# Reading a Nanobody Interface on an Acyl Carrier Protein, One Swap at a Time

The surface covered here belongs to the acyl carrier protein from *Paenibacillus*, a small helical protein that carries growing fatty acyl chains. The patch joins the start of the chain, the end of a central helix with the loop after it, and a stretch near the chain's far end. It is mixed: polar side chains, an arginine and a tyrosine surround a few exposed leucines. A binder must therefore satisfy polar groups and cover greasy ones at the same time.

Target sequence: MSEQLKSQLHTLVGEIIEVDDFASDAHLSEELSIDSMMLIEIVARIEQRYQVKVAEELLPQMTSVDAIYSVVSGLLSGESEAAAGASE

The binder is a nanobody, a single antibody domain that usually reaches its target through three loops, CDR1 to CDR3. Both chains are numbered sequentially from their first residue.

Starting binder sequence: EVQLAESGGGLVEPGGSLRLSCAASGRDFVLIGMGWGRQAPGKQRELVATITNGGTIDYVDSVKGRFTISRDNAKNTVYLQMNSLKPEDTAVYYCNAKVVDDSLDPVDSWGQGTQVTVSS

Modelled complex:
Amino acid sequence: MSEQLKSQLHTLVGEIIEVDDFASDAHLSEELSIDSMMLIEIVARIEQRYQVKVAEELLPQMTSVDAIYSVVSGLLSGESEAAAGASE
Amino acid sequence: EVQLAESGGGLVEPGGSLRLSCAASGRDFVLIGMGWGRQAPGKQRELVATITNGGTIDYVDSVKGRFTISRDNAKNTVYLQMNSLKPEDTAVYYCNAKVVDDSLDPVDSWGQGTQVTVSS
């Protein structure tokens, strides 16, 4: 389950930034030169595909595919929002 | 692929209650929601109740106030509590899962169905 989600997110991000090969921990803005418009498009496509709502305060955390995976994984579980919402 | 196992159907008198359950299992997919549909003889299948992994619930108008959908996250299981059953609720009830597999768009997957018969 979790490996499938990360793979899907890596592909999704790669399509938008037009890069085929990059590390899942690569910093999107610093290493891959994405701007805020690209991040907004990534978020919009995630919201459409996975039928989740990404709150605006989560955007600063979405700095890499790994970070995006953590955010989206929490949204899809629903439990993470309730149980892990108290974590940092 | 997702695999869905429904249970809980049966024969009940009008006004009675039944509880359906459905467990999702398998791999190579991302589960984004579950629900129930039903198909009465000679009719098209209709969605009855849905619940997303984020907890958003929706019902068709004809069952609001009588049916309750819930989820047990630990077991990947969805339940449909059906109260105040009427003869018009007679149908095959199908578990539904909305998943993202290797395709780009979410798709619906359906179980084998469990018969619910409400008969006086």
């Amino acid at each position: 389950m979790s490996e499938q989600l990360k793979s899907q997110l890596h592909t999704l991000v790669g399509e938008i930034i037009e890069v085929d090969d990059f590390a899942s921990d690569a910093h999107l803005s610093e290493e891959l030169s994405i701007d805020s418009m690209m991040l907004i498009e990534i978020v919009a496509r995630i919201e459409q595909r996975y039928q989740v709502k990404v709150a605006e305060e989560l955007l600063p955390q979405m700095t890499s595919v790994d970070a995006i995976y953590s955010v989206v994984s929490g949204l899809l579980s629903g439990e993470s929002e309730a149980a892990a919402g108290a974590s940092e | 692929e997702v695999q869905l196992a429904e249970s809980g159907g049966g024969l009940v008198e009008p006004g009675g209650s039944l509880r359906l359950s459905c467990a999702a299992s398998g791999r190579d997919f991302v589960l984004i929601g579950m629900g129930w549909g039903r198909q009465a003889p000679g009719k098209q299948r209709e969605l009855v109740a849905t619940i997303t992994n984020g907890g958003t619930i929706d019902y068709v108008d004809s069952v609001k106030g009588r049916f309750t959908i819930s989820r047990d996250n630990a077991k990947n299981t969805v339940y449909l509590q059906m109260n105040s059953l009427k003869p018009e609720d007679t149908a095959v009830y199908y578990c539904n899962a909305k998943v993202v597999d290797d395709s780009l768009d979410p798709v619906d997957s359906w179980g084998q169905g469990t018969q619910v018969t409400v008969s006086s």

All structures, contacts and effects on binding described here come from computer modelling, not from laboratory measurement. For the starting binder the model gives no dependable pose, so its contacts cannot be listed. Each variant is compared with the baseline, the best design so far.

## F29Q, V30I and V100M

Two swaps fall in CDR1, F29Q and V30I, and one in CDR3, V100M. With no reliable pose, what the old side chains touch is unknown. Should the three be adopted together, the target is predicted to be held more weakly. The baseline stays as it is. The variant has no trustworthy pose either, so the contacts offer no explanation, and the loss cannot be assigned to any one swap.

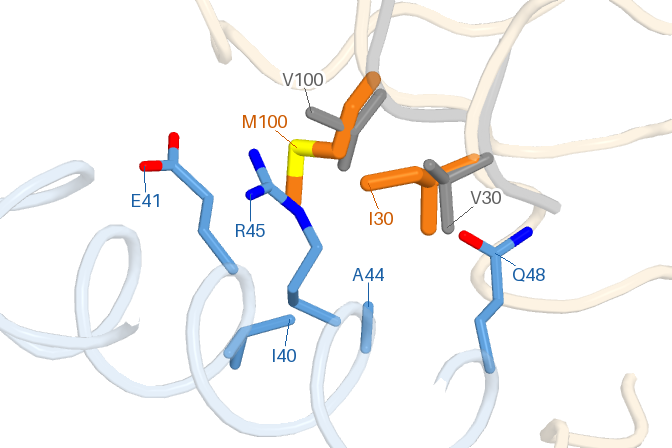
Close-up of V30I and V100M, with the old binder laid onto the new pose; old side chains are gray, new ones orange, and target residues I40, E41, A44, R45 and Q48 blue. The close-ups each come from a single predicted structure, whose polar contacts are dashed; only those that persist from model to model count as bonds in the text.

## L31I

L31 sits in the middle of CDR1, and its contacts in the baseline are again unknown. The swap to isoleucine keeps the size and greasiness and changes only the branching. The binder bearing L31I is predicted to engage the target less tightly than the baseline does, so L31 is kept. No dependable pose emerges, and the cause stays open.

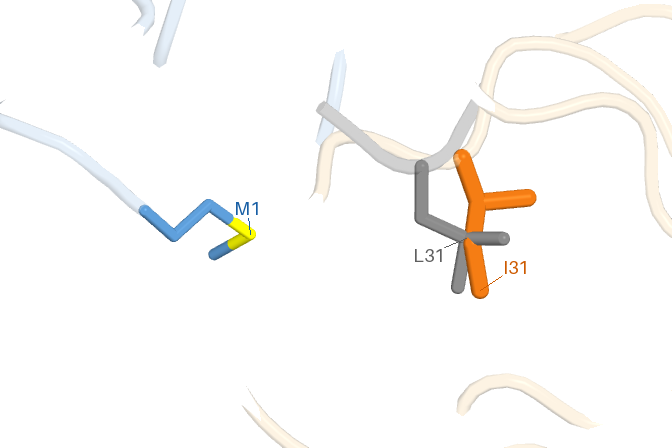
Close-up of L31I, with target residue M1 drawn.

## N53F

N53 lies in CDR2, where a small polar side chain gives way to a large aromatic one. What N53 touches is not known. The variant with N53F is predicted to outbind the baseline, and it becomes the new baseline. The model now settles on a confident pose, in which F53 lies against the target's L76. A likely reason is that a broad aromatic ring covers an exposed leucine better than a polar amide does.

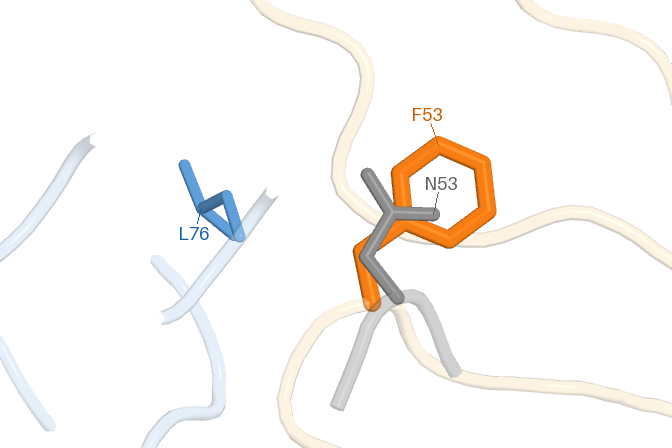
Close-up of N53F, with target residue L76 drawn.

## I32M

I32, at the end of CDR1, nestles against Y50, Q51 and L76 of the target. Methionine is also greasy, but longer and unbranched. Binding under I32M is predicted to be severely impaired, and the baseline keeps I32. The confident pose disappears, so no new contacts can be read. Since greasiness is largely retained, the side chain's size and shape probably matter here.

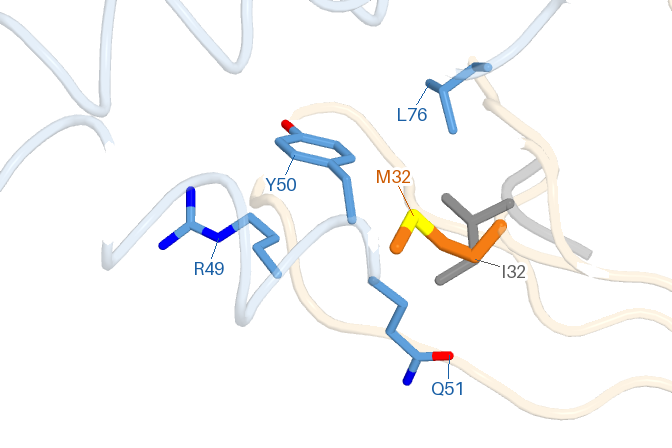
Close-up of I32M, with the variant laid onto the earlier design's pose and target residues R49, Y50, Q51 and L76 drawn.

## L104S and P106Q

Both swaps are in CDR3. L104 rests on the target's Q8 and R49, and P106 on R49; each greasy residue is exchanged for a polar one. Applied to this binder, the pair is predicted to be beneficial for binding the target, and both swaps are carried forward. S104 keeps only the contact with R49, while the side chain of Q106 hydrogen-bonds to the backbone of Q48 and R49. Polar side chains plausibly suit this polar stretch, but the two swaps arrive together and the credit cannot be divided.

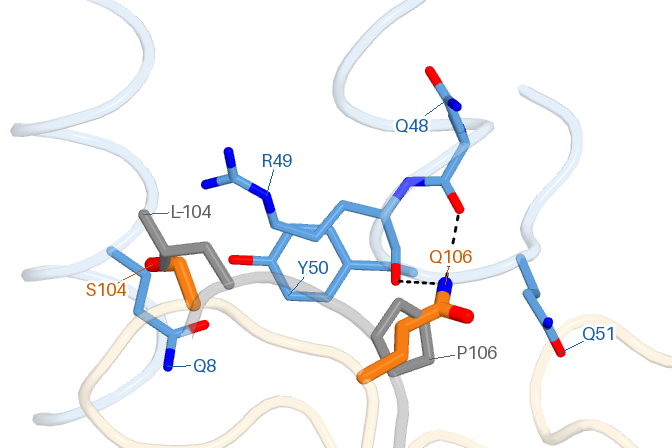
Close-up of P106Q and L104S, with target residues Q8, Q48, R49, Y50 and Q51 drawn.

## I32V

Back at I32, which still covers Y50, Q51 and L76, the swap to valine trims the side chain by one carbon. The I32V form of the binder is predicted to grip the target less tightly, and I32 stays in the baseline. V32 holds on to Y50 but loses Q51 and L76. The shorter side chain probably leaves part of this greasy contact unfilled.

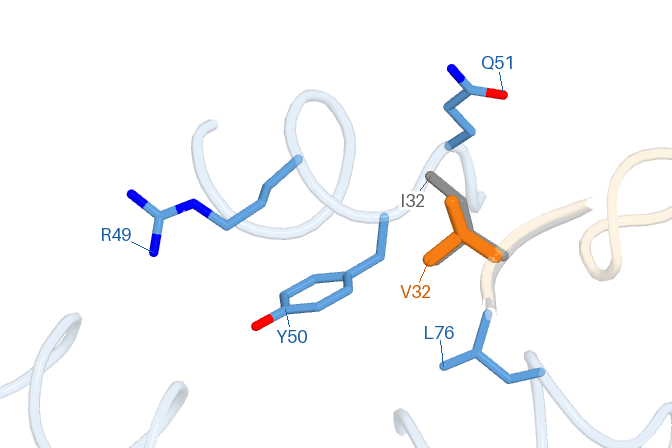
Close-up of I32V, with target residues R49, Y50, Q51 and L76 drawn.

## D28W and F53L

D28, at the start of CDR1, makes only slight contact with the target's Q4, while F53 in CDR2 covers L76. One swap replaces an acid with a large aromatic; the other replaces an aromatic with a smaller greasy residue. Should D28W and F53L be adopted together, the target is predicted to be held far more weakly. Neither is kept. The confident pose is lost, and this variant alone cannot say which swap does the damage.

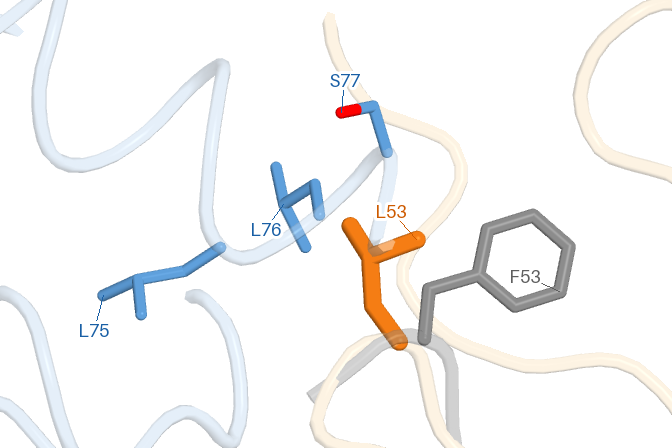
Close-up of F53L, with the variant laid onto the earlier design's pose and target residues L75, L76 and S77 drawn.

## V30L

V30, in CDR1, sits against Q4, L5 and Y50, linking the start of the target to its central helix. Leucine is just one carbon larger. The binder bearing V30L is predicted to engage the target far less tightly than the baseline does, so V30 remains. No dependable pose survives. The likeliest reading is that this spot has little room for a bigger side chain.

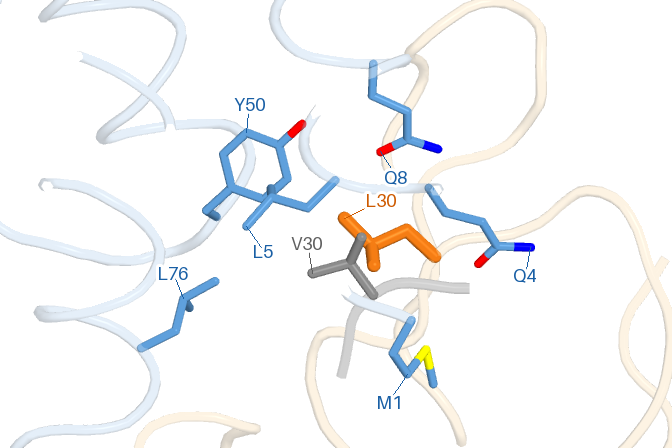
Close-up of V30L, with target residues M1, Q4, L5, Q8, Y50 and L76 drawn.

## I32P

I32 again, with its contacts to Y50, Q51 and L76 unchanged, is now swapped for proline, a compact residue whose ring ties back to the backbone. The variant with I32P is predicted to underperform the baseline by a wide margin, and it is set aside. The pose is no longer confident. Proline probably cannot supply the greasy reach that isoleucine has here.

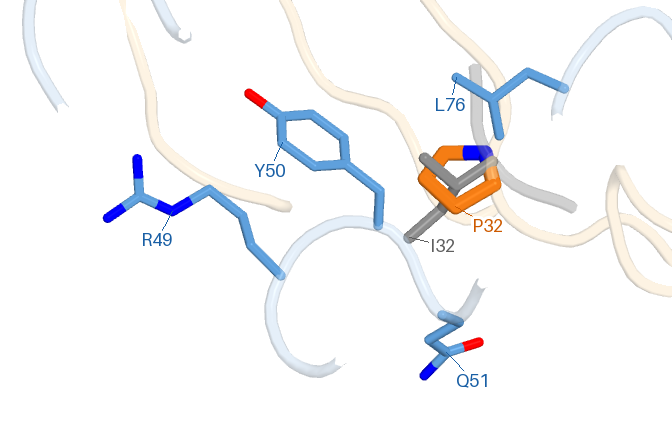
Close-up of I32P, with the variant laid onto the earlier design's pose and target residues R49, Y50, Q51 and L76 drawn.

## F29P

F29, in CDR1, only grazes the target's M1 and Q4. The swap removes a large aromatic ring. Binding to the target under F29P is predicted to be improved, and P29 joins the baseline. P29 itself has no lasting contact. The gains appear next door: the side chain of D28 now hydrogen-bonds to S2 and to the backbone of E3, and D28 also rests against S2. The benefit therefore seems to be indirect, through an acid meeting polar groups.

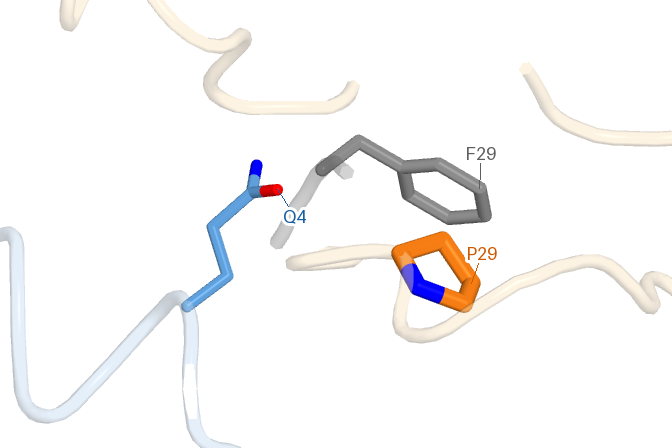
Close-up of F29P, with target residue Q4 drawn.

## V99I

V99, in CDR3, has no lasting contact with the target, and isoleucine adds a single carbon. Applied to this binder, V99I is predicted to be roughly neutral for binding the target, so the baseline does not change. I99 also touches nothing steadily. A hydrogen bond between Q106 and the target's Q51 disappears, apparently at little cost.

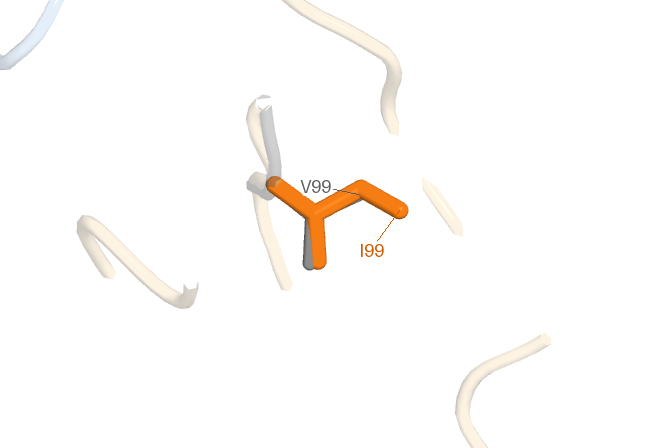
Close-up of V99I, where no target residue is close enough to be drawn.

## D102E

D102, in CDR3, brushes the target's Q4. Glutamate keeps the negative charge on a slightly longer side chain. The D102E form of the binder is predicted to grip the target about as tightly, and the baseline stands. E102 still only brushes Q4, while the backbone of D28 gains a hydrogen bond to Q4. With charge and contact both conserved, a small effect is unsurprising.

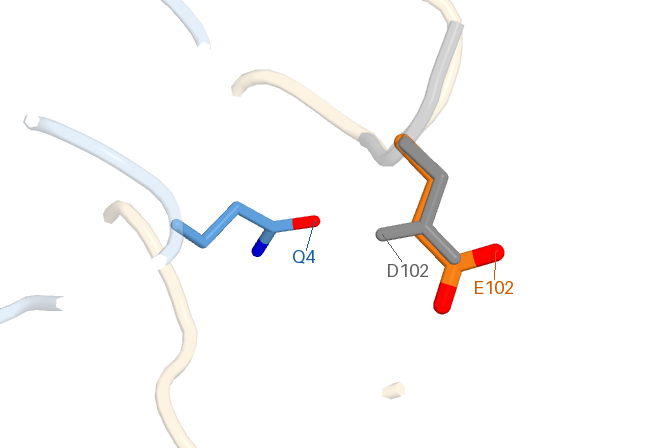
Close-up of D102E, with target residue Q4 drawn.

## T56I, V99I and D102E

The two previous swaps return together with T56I in CDR2. Neither T56 nor V99 has a steady contact, and D102 brushes Q4. Should all three be adopted, the target is predicted to be held about equally tightly; none is carried forward. The three new residues touch no more than the old ones did. Around them, the D28 backbone bonds to Q4 and the N73 side chain bonds to the backbone of S77, while R71 leaves S77 and Q106 loses its bond to Q51. These gains and losses may roughly cancel.

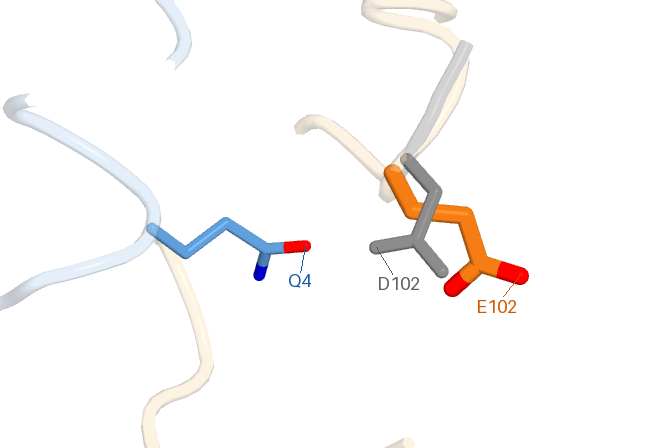
Close-up of D102E within this triple variant, with target residue Q4 drawn.

## L31I, V99I and D102E

Now L31I joins V99I and D102E. In the baseline, L31 grazes the target's L76, V99 touches nothing steadily and D102 brushes Q4. The binder bearing all three is predicted to engage the target more tightly than the baseline does, and all three are carried forward. Their own contacts are unchanged; the D28 backbone gains its bond to Q4, and Q106 loses Q51. The same exchange can be pieced together from the neutral variants, so the contacts do not explain the gain. L31I is the new ingredient, but it is not tested alone on this baseline, so the credit stays shared.

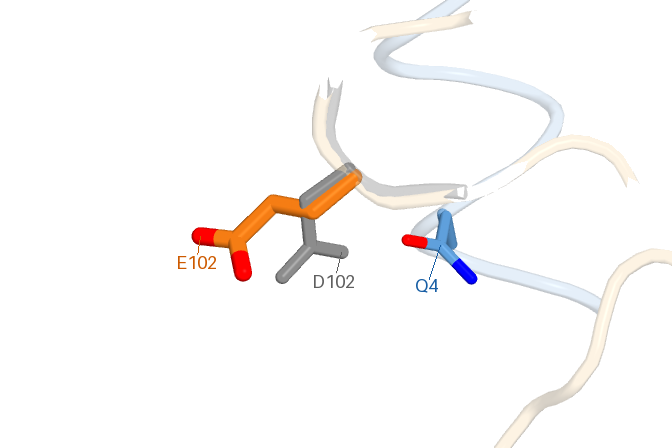
Close-up of D102E within this triple variant, with target residue Q4 drawn.

## D28N

D28 is now richly engaged: its side chain bonds to S2 and to the backbone of E3 and Q4, its backbone bonds to Q4, and it rests against S2 and Q4. Asparagine is nearly the same size but uncharged. The variant with D28N is predicted to underperform the baseline by a wide margin, so D28 is kept. N28 merely grazes S2 and Q4, and a new bond from the V100 backbone to Q4 does not make up for it. The negative charge is probably what matters.

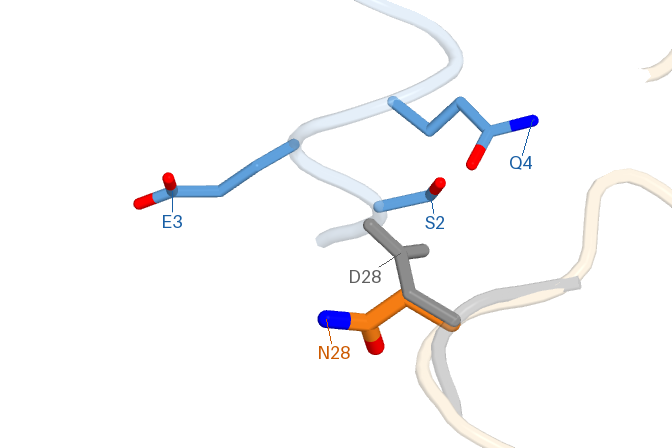
Close-up of D28N, with target residues S2, E3 and Q4 drawn.

## F53L

F53 covers L76, and here its swap to leucine is tried alone. Binding to the target under F53L is predicted to be severely impaired, and F53 stays. L53 still reaches L76, and Q106 regains Q51, but R71 loses its contacts with L76 and S77, and V100 no longer rests on Q8. A smaller, non-aromatic side chain probably supports this region less well.

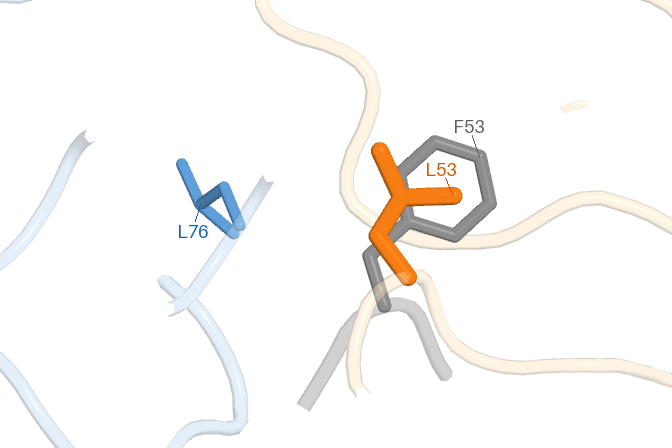
Close-up of F53L, with target residue L76 drawn.

## G54L

G54, beside F53 in CDR2, lightly touches Q51, V52 and L75. Leucine puts a bulky side chain where there was none. Applied to this binder, G54L is predicted to be strongly detrimental to binding the target, and G54 is retained. L54 makes only slight contact with Q51 and K53, while R71 loses S77 and V100 loses Q8. The added bulk probably crowds the interface.

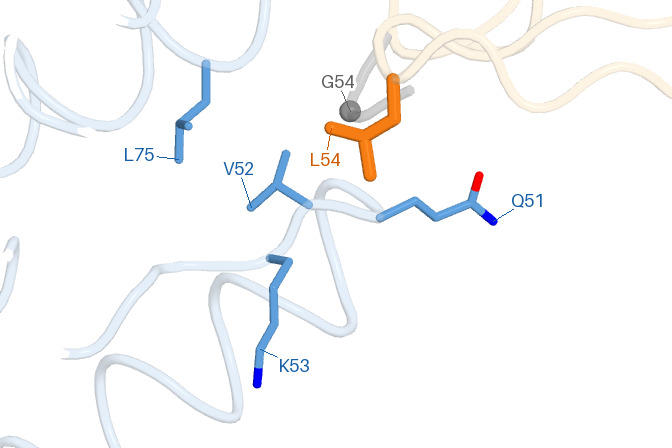
Close-up of G54L, with target residues Q51, V52, K53 and L75 drawn.

## The best design

The best design is the baseline that includes L31I, V99I and D102E, along with N53F, L104S, P106Q and F29P. It is predicted to bind far better than the starting binder, in a confident pose.

Final binder sequence: EVQLAESGGGLVEPGGSLRLSCAASGRDPVIIGMGWGRQAPGKQRELVATITFGGTIDYVDSVKGRFTISRDNAKNTVYLQMNSLKPEDTAVYYCNAKIVDESSDQVDSWGQGTQVTVSS

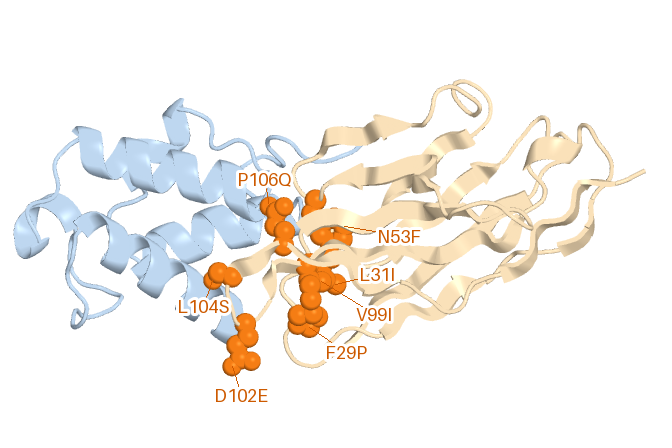
The whole final complex, with the target in pale blue, the binder in pale orange, and the side chains that differ from the start as orange spheres.

## What this target wants from a binder

The predictions favor an acid at position 28, facing S2, E3 and Q4 at the start of the target; losing its charge alone is costly. They favor compact, greasy side chains in the rest of CDR1: valine at 30, against Q4, L5 and Y50, and isoleucine at 32, against Y50, Q51 and L76, where methionine, valine and proline all fare worse. At 53 they favor a broad aromatic over L76, with glycine beside it at 54.

In CDR3, polar residues at 104 and 106 look favorable near Q48 and R49, though they are tested only as a pair. Proline at 29 helps without touching the target. Isoleucine at 31 is less certain: it looks worse alone on the unposed starting binder, and better later in company. V100, R71 and A74 also contribute modelled contacts, but no variant isolates their value.

What to avoid, on these predictions, is extra bulk at 30 or 54, a neutral residue at 28, and any trimming of the greasy contacts at 32 and 53.